Scientist: The target is a phage protein from Clostridia, possibly just one domain of it. The site is a lysine-rich helix, the loop after it, and an acidic helical stretch nearby.

The target sequence is: MELSKDERIKKEIKRLKKLYKNLPKDKLSAVTSLIQNAAFMSVTLEDLQKAINENGCISTYQNGENQWGTKKSPEADVYNTMIKNYSAIIKQLTDMLPKEEQSSVKDELIDFIKAAK

The starting antibody Fv is: VH: DVQLQESGPSLVKPSQTLSLTCSVTGDSISKGFWSWIRKFPGNRLEYMGFVGGGISPYYNPSLKSRISITRDTSKNQYYLDLNSVTTEDTATYYCANDDFDYWGQGTLVTVSA VL: DIVLTQSPATLSVTPGNSVSLSCRASQSINDQLHWYQQKSHESPRLLIKYASSRASGIPSRFSGSGSGTDFTLSINSVETEDFGMYFCQQDEDLPETFGGGTKLEIK

Modelled complex:
């Protein structure tokens, strides 16, 4: 059975919380919104990649009867903006880890995005 | 399909180390988190800890430094070591994936002199 | 640790009747509450995830509700195959914890 988008986000939140298990509970609570935003963006970026792969980065629109044009697809526009915001959040989250874990956890987080390309 | 299978001794003497193996087929343990859970006589379940995610393992504080969870990704196996066992560690031990939608069959380990 | 209290400890029911099983958390766990069935000599089987979402292959007679601290597993028209132990489990905080279980038995 395929997971709903909401369930995929909940699963990603759980994964991220486990990666940050060594934070004190007060610090983990303080970063909960960052984790929730990162999970939402990760799942949304995955869905945008699928849409771009199916439809391309260019969409057509009708400007009148028998008049047609092209523009960058809405999915590609949102993707380009969201990947920048996502990267900023990932940096903030990575910076909260102990230095000895930052390299291995950062690769785990970034590998998800790279694999989804 | 994902399958998990516990193996190891069914009888361990007090003060010794309880060592179990979980063999996984149908999925790679190099990704995600992999857990150990135990069920005491009387139907009480206890989450013991996990390995994976590129981070140090997690151990339930109730087990403190007695527990070690490790993995061998080349064999697709992960392991439980529980040191200095007592009769209170008698339980059925399960391995499970992170979402607990796949469990091993369980192995009863009795700690007795 | 978050304590999950299940009630009743034992529930006797005639097949065909409906039942409700309770799980109460010592602090809010939002919707991070999952339900399992365990029959004798079997491993736990995931029934409900995230308080209300049925796991794959679970019959529609099983349903879950609640959020925060109070959760309910409902079984409409209990069948003979439904008898056994039922556990709730939370994964909002580590360590993950389980309830003490409810035994569902034939009346």
């Amino acid at each position: 059975m395929e997971l709903s988008k909401d369930e995929r986000i909940k699963k990603e939140i759980k994964r991220l919380k486990k990666l940050y298990k060594n934070l004190p509970k007060d610090k983990l609570s303080a970063v909960t919104s960052l984790i929730q935003n990162a999970a939402f963006m990760s799942v949304t970026l995955e869905d945008l990649q699928k849409a771009i792969n199916e439809n391309g980065c260019i969409s057509t629109y009708q400007n009148g009867e028998n008049q047609w044009g092209t523009k960058k697809s809405p999915e590609a526009d949102v993707y380009n903006t969201m990947i920048k915001n996502y990267s900023a959040i990932i940096k903030q989250l990575t910076d909260m880890l102990p230095k000895e874990e930052q390299s291995s956890v950062k690769d785990e987080l970034i590998d998800f995005i790279k694999a989804a390309k | 399909d994902v399958q998990l299978q516990e193996s190891g001794p069914s009888l361990v003497k007090p003060s010794q180390t309880l060592s179990l193996t979980c063999s996984v087929t149908g999925d790679s343990i190099s990704k995600g988190f992999w857990s150990w859970i135990r069920k005491f006589p009387g139907n009480r379940l206890e989450y013991m800890g996990f390995v994976g995610g590129g981070i140090s393992p997690y151990y339930n504080p109730s087990l403190k430094s007695r527990i070690s969870i490790t993995r061998d990704t080349s064999k697709n196996q992960y392991y439980l070591d529980l040191n200095s066992v007592t009769t209170e560690d008698t339980a059925t031990y399960y391995c499970a994936n992170d979402d607990f939608d796949y469990w091993g069959q369980g192995t009863l380990v009795t700690v007795s002199a | 640790d978050i304590v999950l209290t299940q009630s009743p400890a034992t529930l006797s029911v005639t097949p065909g009747n409906s039942v409700s099983l309770s799980c109460r958390a010592s602090q809010s766990i939002n919707d991070q509450l999952h339900w399992y069935q365990q029959k004798s000599h079997e491993s736990p089987r995931l029934l409900i995830k995230y308080a209300s979402s049925r796991a794959s292959g679970i019959p529609s007679r099983f349903s879950g509700s609640g959020s925060g601290t109070d959760f309910t597993l409902s079984i409409n028209s209990v069948e003979t195959e439904d008898f056994g132990m039922y556990f709730c489990q939370q994964d909002e905080d580590l360590p993950e914890t389980f309830g003490g279980g409810t035994k569902l038995e034939i009346k």

Colleague: Binder residues carry HC or LC, for heavy or light chain, and are numbered sequentially along each chain; all others are the target's. Every structure and binding effect here is computed, not measured.

Scientist: In the first trial, where does LC Tyr50 to Phe land relative to the starting design?

Colleague: Above it, by prediction. Both rings rest against target Glu7 and Lys10, so this CDR-L2 position apparently needs no hydroxyl. This becomes the parent sequence, the best so far, on which later trials build.

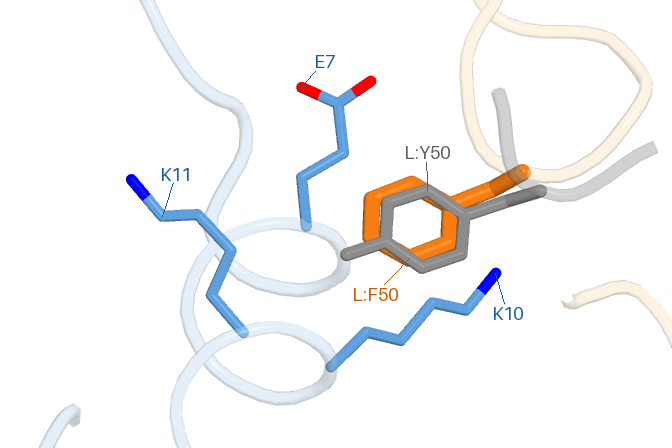
LC Tyr50 to Phe, old side chain gray and new orange, with target Glu7, Lys10 and Lys11 in blue. Here and below, any dashes link polar atoms that lie close in one sampled model; the discussion ignores those that don't recur across predictions.

Scientist: Does HC Gly53 to Asp with LC Phe50 to Thr improve binding over the parent sequence?

Colleague: No, predicted binding declines sharply. HC Gly53 grazed target Leu19, Val105 and Glu108, and LC Phe50 covered Glu7 and Lys10. The variant cannot be placed reliably, so charge repulsion from Glu108 and loss of the ring are only guesses.

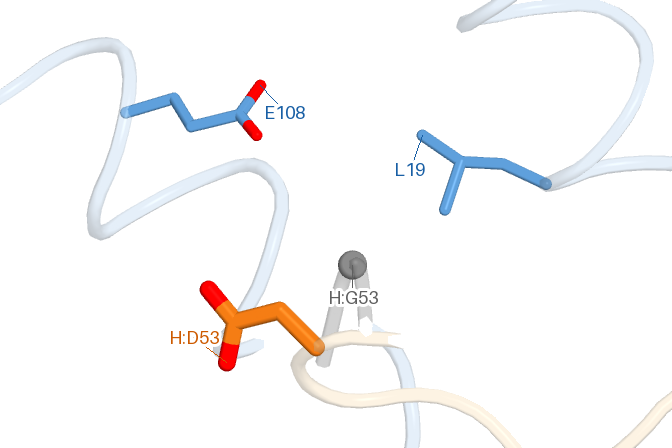
HC Gly53 to Asp, with target Leu19 and Glu108.

Scientist: What happens to affinity with HC Gly53 to Tyr and LC Phe50 to Ile?

Colleague: Predicted affinity falls. HC Tyr53 reaches target Arg15, Leu19 and Glu108 as glycine could not, but LC Ile50 keeps Lys10 and loses Glu7.

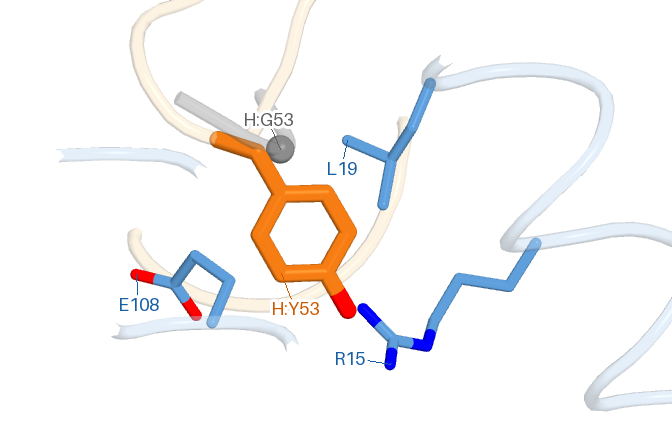
HC Gly53 to Tyr, with target Arg15, Leu19 and Glu108.

Scientist: Which way does LC Phe50 to Ile alone move binding?

Colleague: Steeply downward, in the prediction. The Glu7 contact goes again, as does the backbone hydrogen bond from HC Asp98 to Lys14. A branched side chain seems a poor substitute for the ring, and HC Tyr53 probably softened the previous loss.

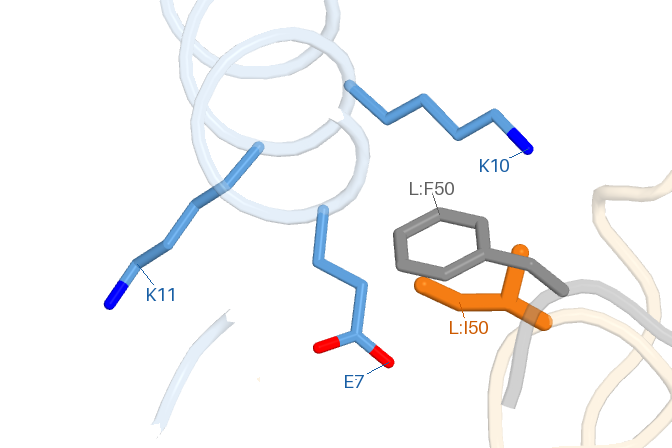
LC Phe50 to Ile, with target Glu7, Lys10 and Lys11.

Scientist: Where does HC Ser56 to Glu land?

Colleague: On par with the parent sequence, as modelled. This CDR-H2 residue loses its side-chain hydrogen bond to target Lys21 but keeps the backbone one, which may matter more.

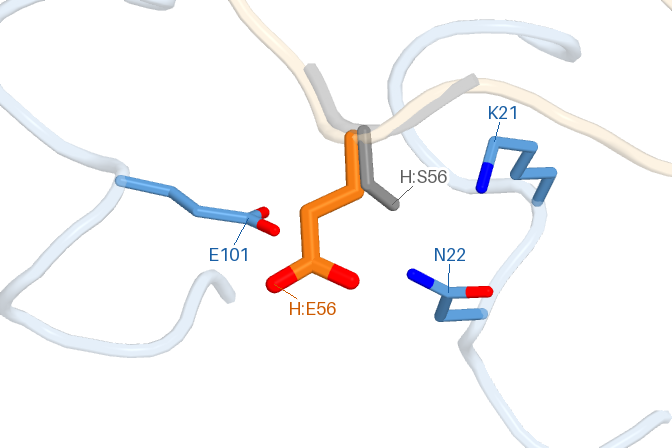
HC Ser56 to Glu, with target Lys21, Asn22 and Glu101.

Scientist: Does LC Phe50 to Met improve binding?

Colleague: No, computed binding declines greatly. Methionine still touches Glu7 and Lys10, but CDR-H3 loses its hydrogen bond to Lys14 and its packing against Lys11. Perhaps a rigid ring steadies the neighbouring contacts better than a flexible chain.

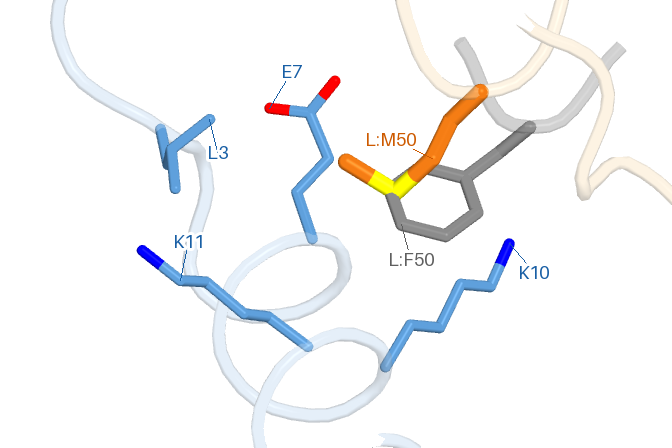
LC Phe50 to Met, with target Leu3, Glu7, Lys10 and Lys11.

Scientist: What happens to affinity with HC Phe33 to Leu?

Colleague: Predicted affinity holds steady. The CDR-H1 ring spanned Arg15, Lys18 and Leu19, whereas leucine meets only Lys18. New contacts elsewhere, including a salt bridge from HC Asp99 to Lys14, may compensate.

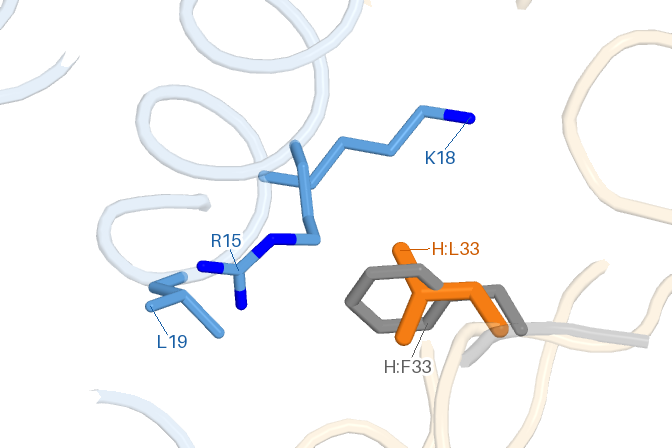
HC Phe33 to Leu, with target Arg15, Lys18 and Leu19.

Scientist: Which way do HC Asp98 to Val and LC Asp31 to Pro move binding?

Colleague: Downward, by prediction. HC Asp98 formed a salt bridge with Lys18, and LC Asp31 with Lys10. The replacements lean on those same lysines without pairing with their charge. That probably costs binding, though neither replacement can be singled out.

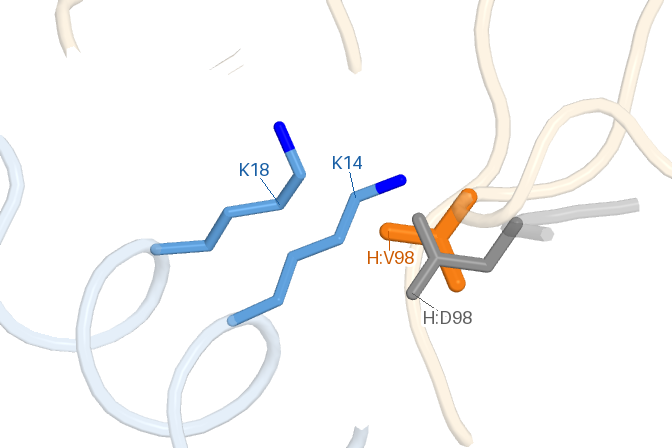
HC Asp98 to Val, with target Lys14 and Lys18.

Scientist: Where does HC Lys31 to Glu with HC Ser56 to Thr land?

Colleague: Below the parent sequence, as computed. Threonine preserves serine's hydrogen bonding to Lys21, while HC Glu31 turns a salt bridge with target Asp111 into an encounter between like charges. The charge reversal is the likelier cause.

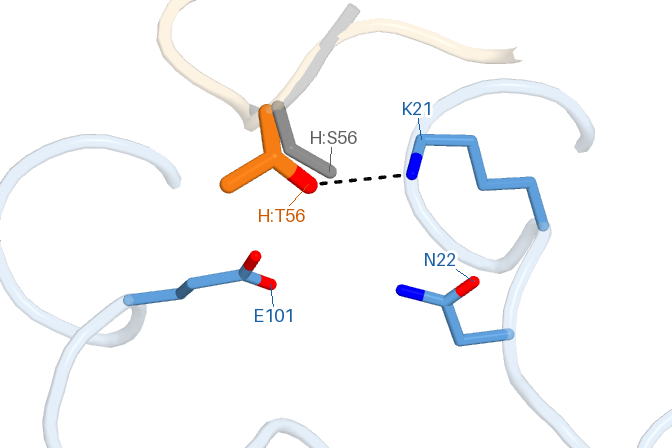
HC Ser56 to Thr, with target Lys21, Asn22 and Glu101.

Scientist: Does HC Ile55 to Met improve binding?

Colleague: No, modelled binding declines. Isoleucine sat against Leu19 and Lys21; methionine lies against Glu101 instead, and HC Ser56 loses its side-chain bond to Lys21. A compact, branched residue may fit better here.

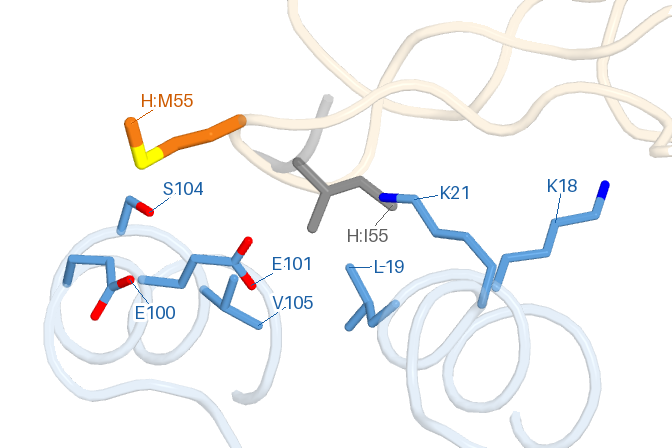
HC Ile55 to Met, with target residues including Leu19, Lys21 and Glu101.

Scientist: What happens to affinity with HC Phe50 to Trp and HC Asp99 to Gln?

Colleague: Predicted affinity falls. Tryptophan retains the CDR-H2 ring's contacts with Lys18 and Lys21, but glutamine touches Lys11 without aspartate's salt bridge. The bridges from LC Glu96 to Lys18 and HC Lys31 to Asp111 also go. Either replacement could contribute.

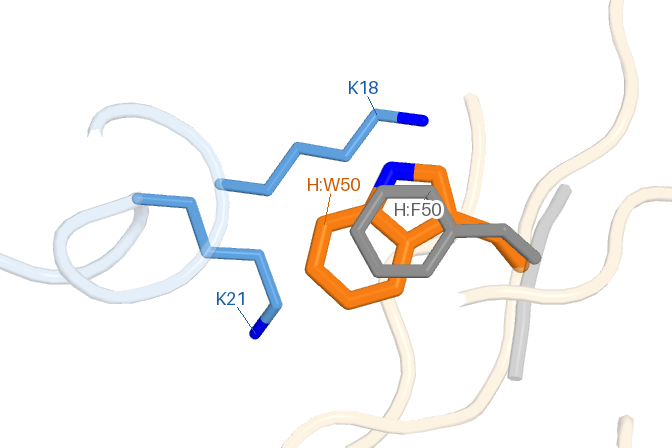
HC Phe50 to Trp, with target Lys18 and Lys21.

Scientist: Which way do HC Phe33 to Arg and HC Phe50 to Tyr move binding?

Colleague: Downward, in the prediction. HC Arg33 hydrogen-bonds to the Arg15 backbone, but gives up Leu19 and brings positive charge close to Lys18. HC Tyr50 keeps Lys18 and loses Lys21. Repulsion and reduced packing are both plausible causes.

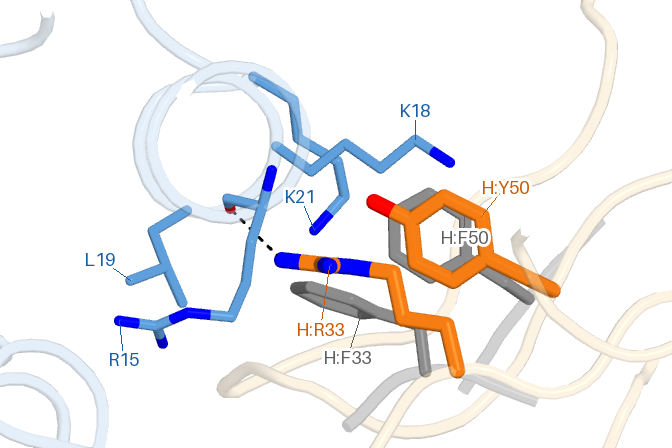
HC Phe33 to Arg and HC Phe50 to Tyr, with target Arg15, Lys18, Leu19 and Lys21.

Scientist: Where does HC Phe33 to Trp with HC Phe50 to Gln land?

Colleague: Far below the parent sequence, by prediction. Both new residues contact only Lys18, glutamine adding a hydrogen bond, and Lys21 also loses contacts with HC Ile55 and HC Ser56. Since HC Leu33 was tolerated with similarly narrow contact, I suspect the losses around Lys21, or tryptophan's bulk.

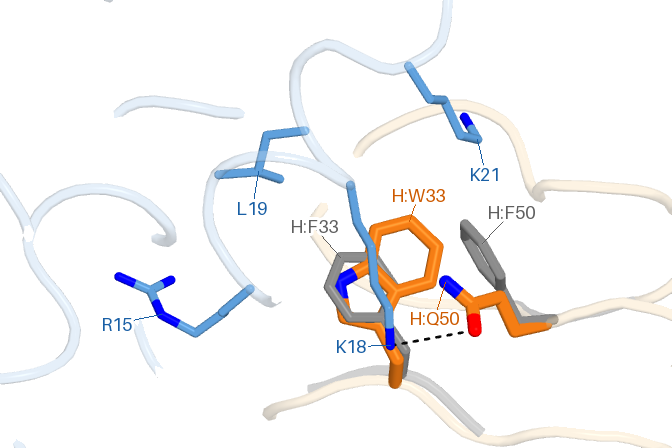
HC Phe33 to Trp and HC Phe50 to Gln, with target Arg15, Lys18, Leu19 and Lys21.

Scientist: Does LC Asp91 to Asn improve binding?

Colleague: No, predicted binding declines. This CDR-L3 aspartate formed a salt bridge with Lys14; asparagine hardly reaches it, and LC Glu96 loses its bridge to that lysine too. The two side chains are nearly the same shape, which points to charge.

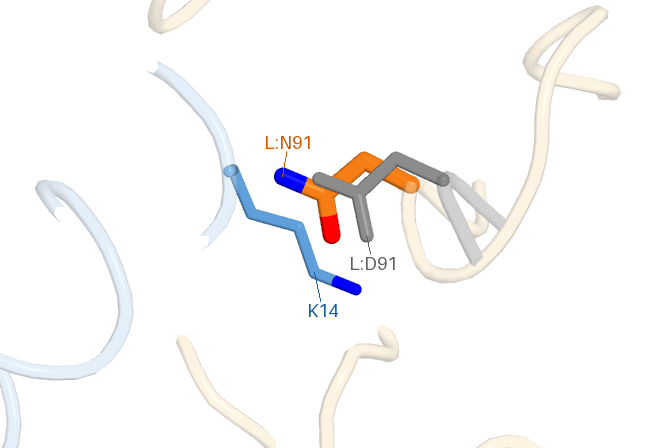
LC Asp91 to Asn, with target Lys14.

Scientist: What happens to affinity with HC Phe50 to Ser?

Colleague: Computed affinity falls. Serine leaves Lys18 and only brushes Lys21, and gains elsewhere do not make up for it. The ring probably offers a surface for the hydrocarbon stems of both lysines.

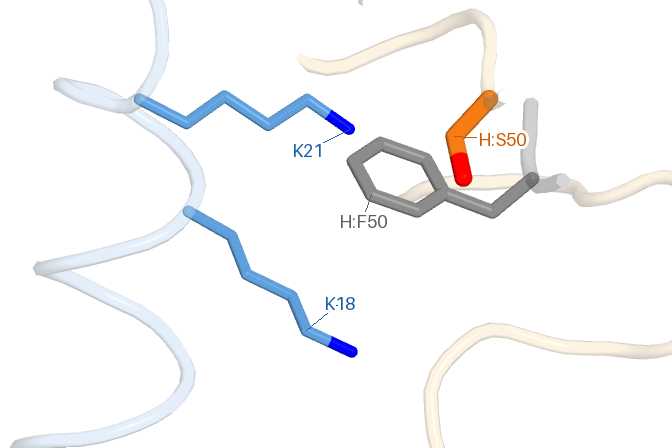
HC Phe50 to Ser, with target Lys18 and Lys21.

Scientist: Which way does HC Pro57 to Ala move binding?

Colleague: It is predicted to stay put. Proline is marginal to Lys21 in the parent sequence, and alanine bonds to it through the backbone, so the side chain seems to matter little.

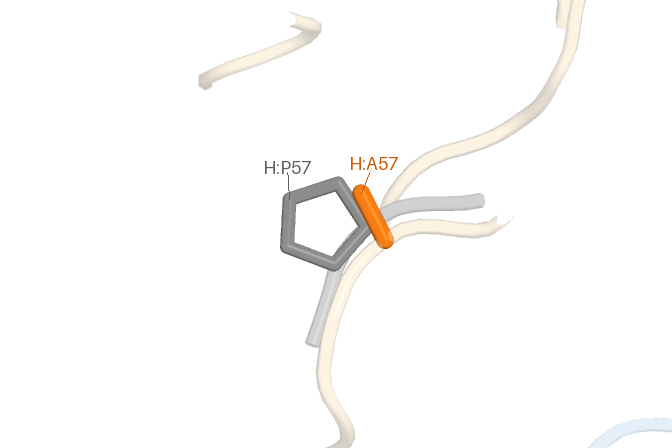
HC Pro57 to Ala, with no target residue near enough to be drawn.

Scientist: Where does HC Gly53 to Met with HC Ile55 to Val land?

Colleague: Above the parent sequence, by prediction. Methionine settles against Leu19 and Glu108, where glycine left room. Valine keeps Leu19 and trades Lys21 for Glu101. HC Ser56 gains a backbone hydrogen bond to Glu101, while HC Gly54 loses its bond to Ser104. Filling that room plausibly helps, although neither replacement is tried alone. Both are carried into the new parent sequence.

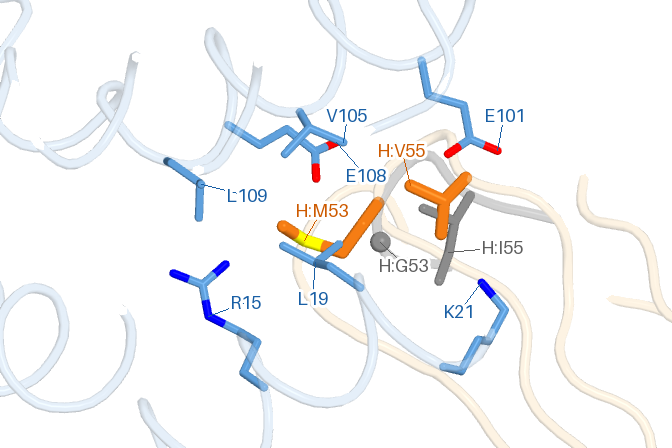
HC Gly53 to Met and HC Ile55 to Val, with target residues including Leu19, Lys21, Glu101 and Glu108.

Scientist: Does HC Ser56 to Asn with LC Gln32 to Asn improve binding?

Colleague: No, predicted binding is on a par. HC Asn56 keeps the backbone bonds to Lys21 and Glu101, and LC Asn32 gives up only a glancing contact with Lys10. The parent sequence stays.

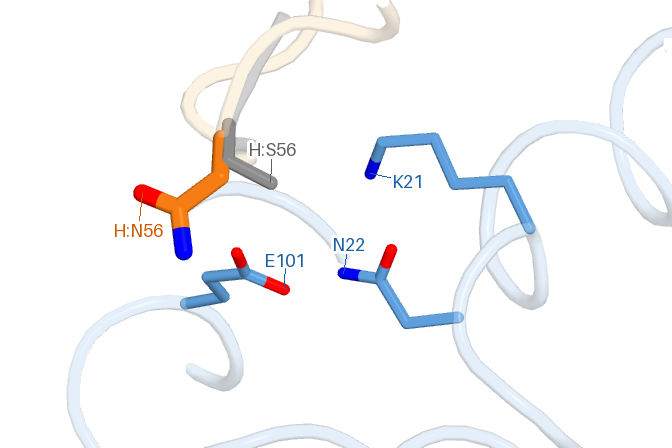
HC Ser56 to Asn, with target Lys21, Asn22 and Glu101.

Scientist: Which design is best overall?

Colleague: The one with LC Tyr50 to Phe, HC Gly53 to Met and HC Ile55 to Val. It is predicted to bind far better than the starting design, with moderate confidence in the modelled interface.

Its sequence is: VH: DVQLQESGPSLVKPSQTLSLTCSVTGDSISKGFWSWIRKFPGNRLEYMGFVGMGVSPYYNPSLKSRISITRDTSKNQYYLDLNSVTTEDTATYYCANDDFDYWGQGTLVTVSA VL: DIVLTQSPATLSVTPGNSVSLSCRASQSINDQLHWYQQKSHESPRLLIKFASSRASGIPSRFSGSGSGTDFTLSINSVETEDFGMYFCQQDEDLPETFGGGTKLEIK

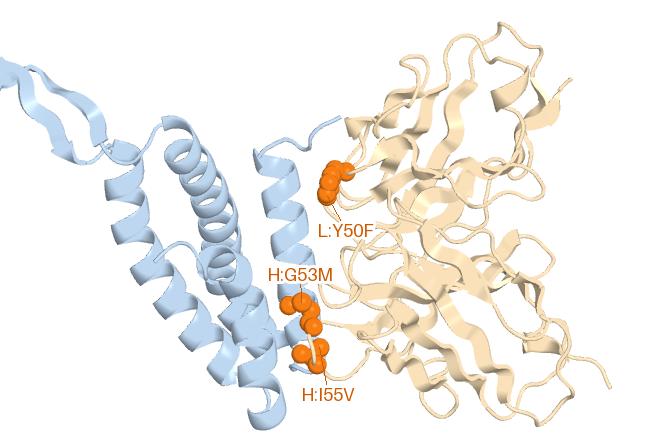
The final complex, target pale blue and binder pale orange, with side chains that differ from the start as orange spheres.

Scientist: What does this target want from a binder?

Colleague: The predictions favor acids facing its lysines: LC Asp31 at Lys10, HC Asp99 at Lys11, LC Asp91 at Lys14, and HC Asp98 and LC Glu96 at Lys18. Only LC Asp91 is tested alone. They also favor phenylalanine at LC 50, against Glu7 and Lys10, and at HC 50, against Lys18 and Lys21. Around Leu19 they favor hydrophobic residues: methionine at HC 53 paired with a small branched residue at HC 55, and phenylalanine at HC 33, where leucine also serves. HC 56 and HC 57 tolerate the changes tried, probably because they work through the backbone. The predictions argue against removing either position-50 ring, neutralizing those acids, putting methionine at HC 55 and, more tentatively, placing like charges beside Lys18 or Asp111.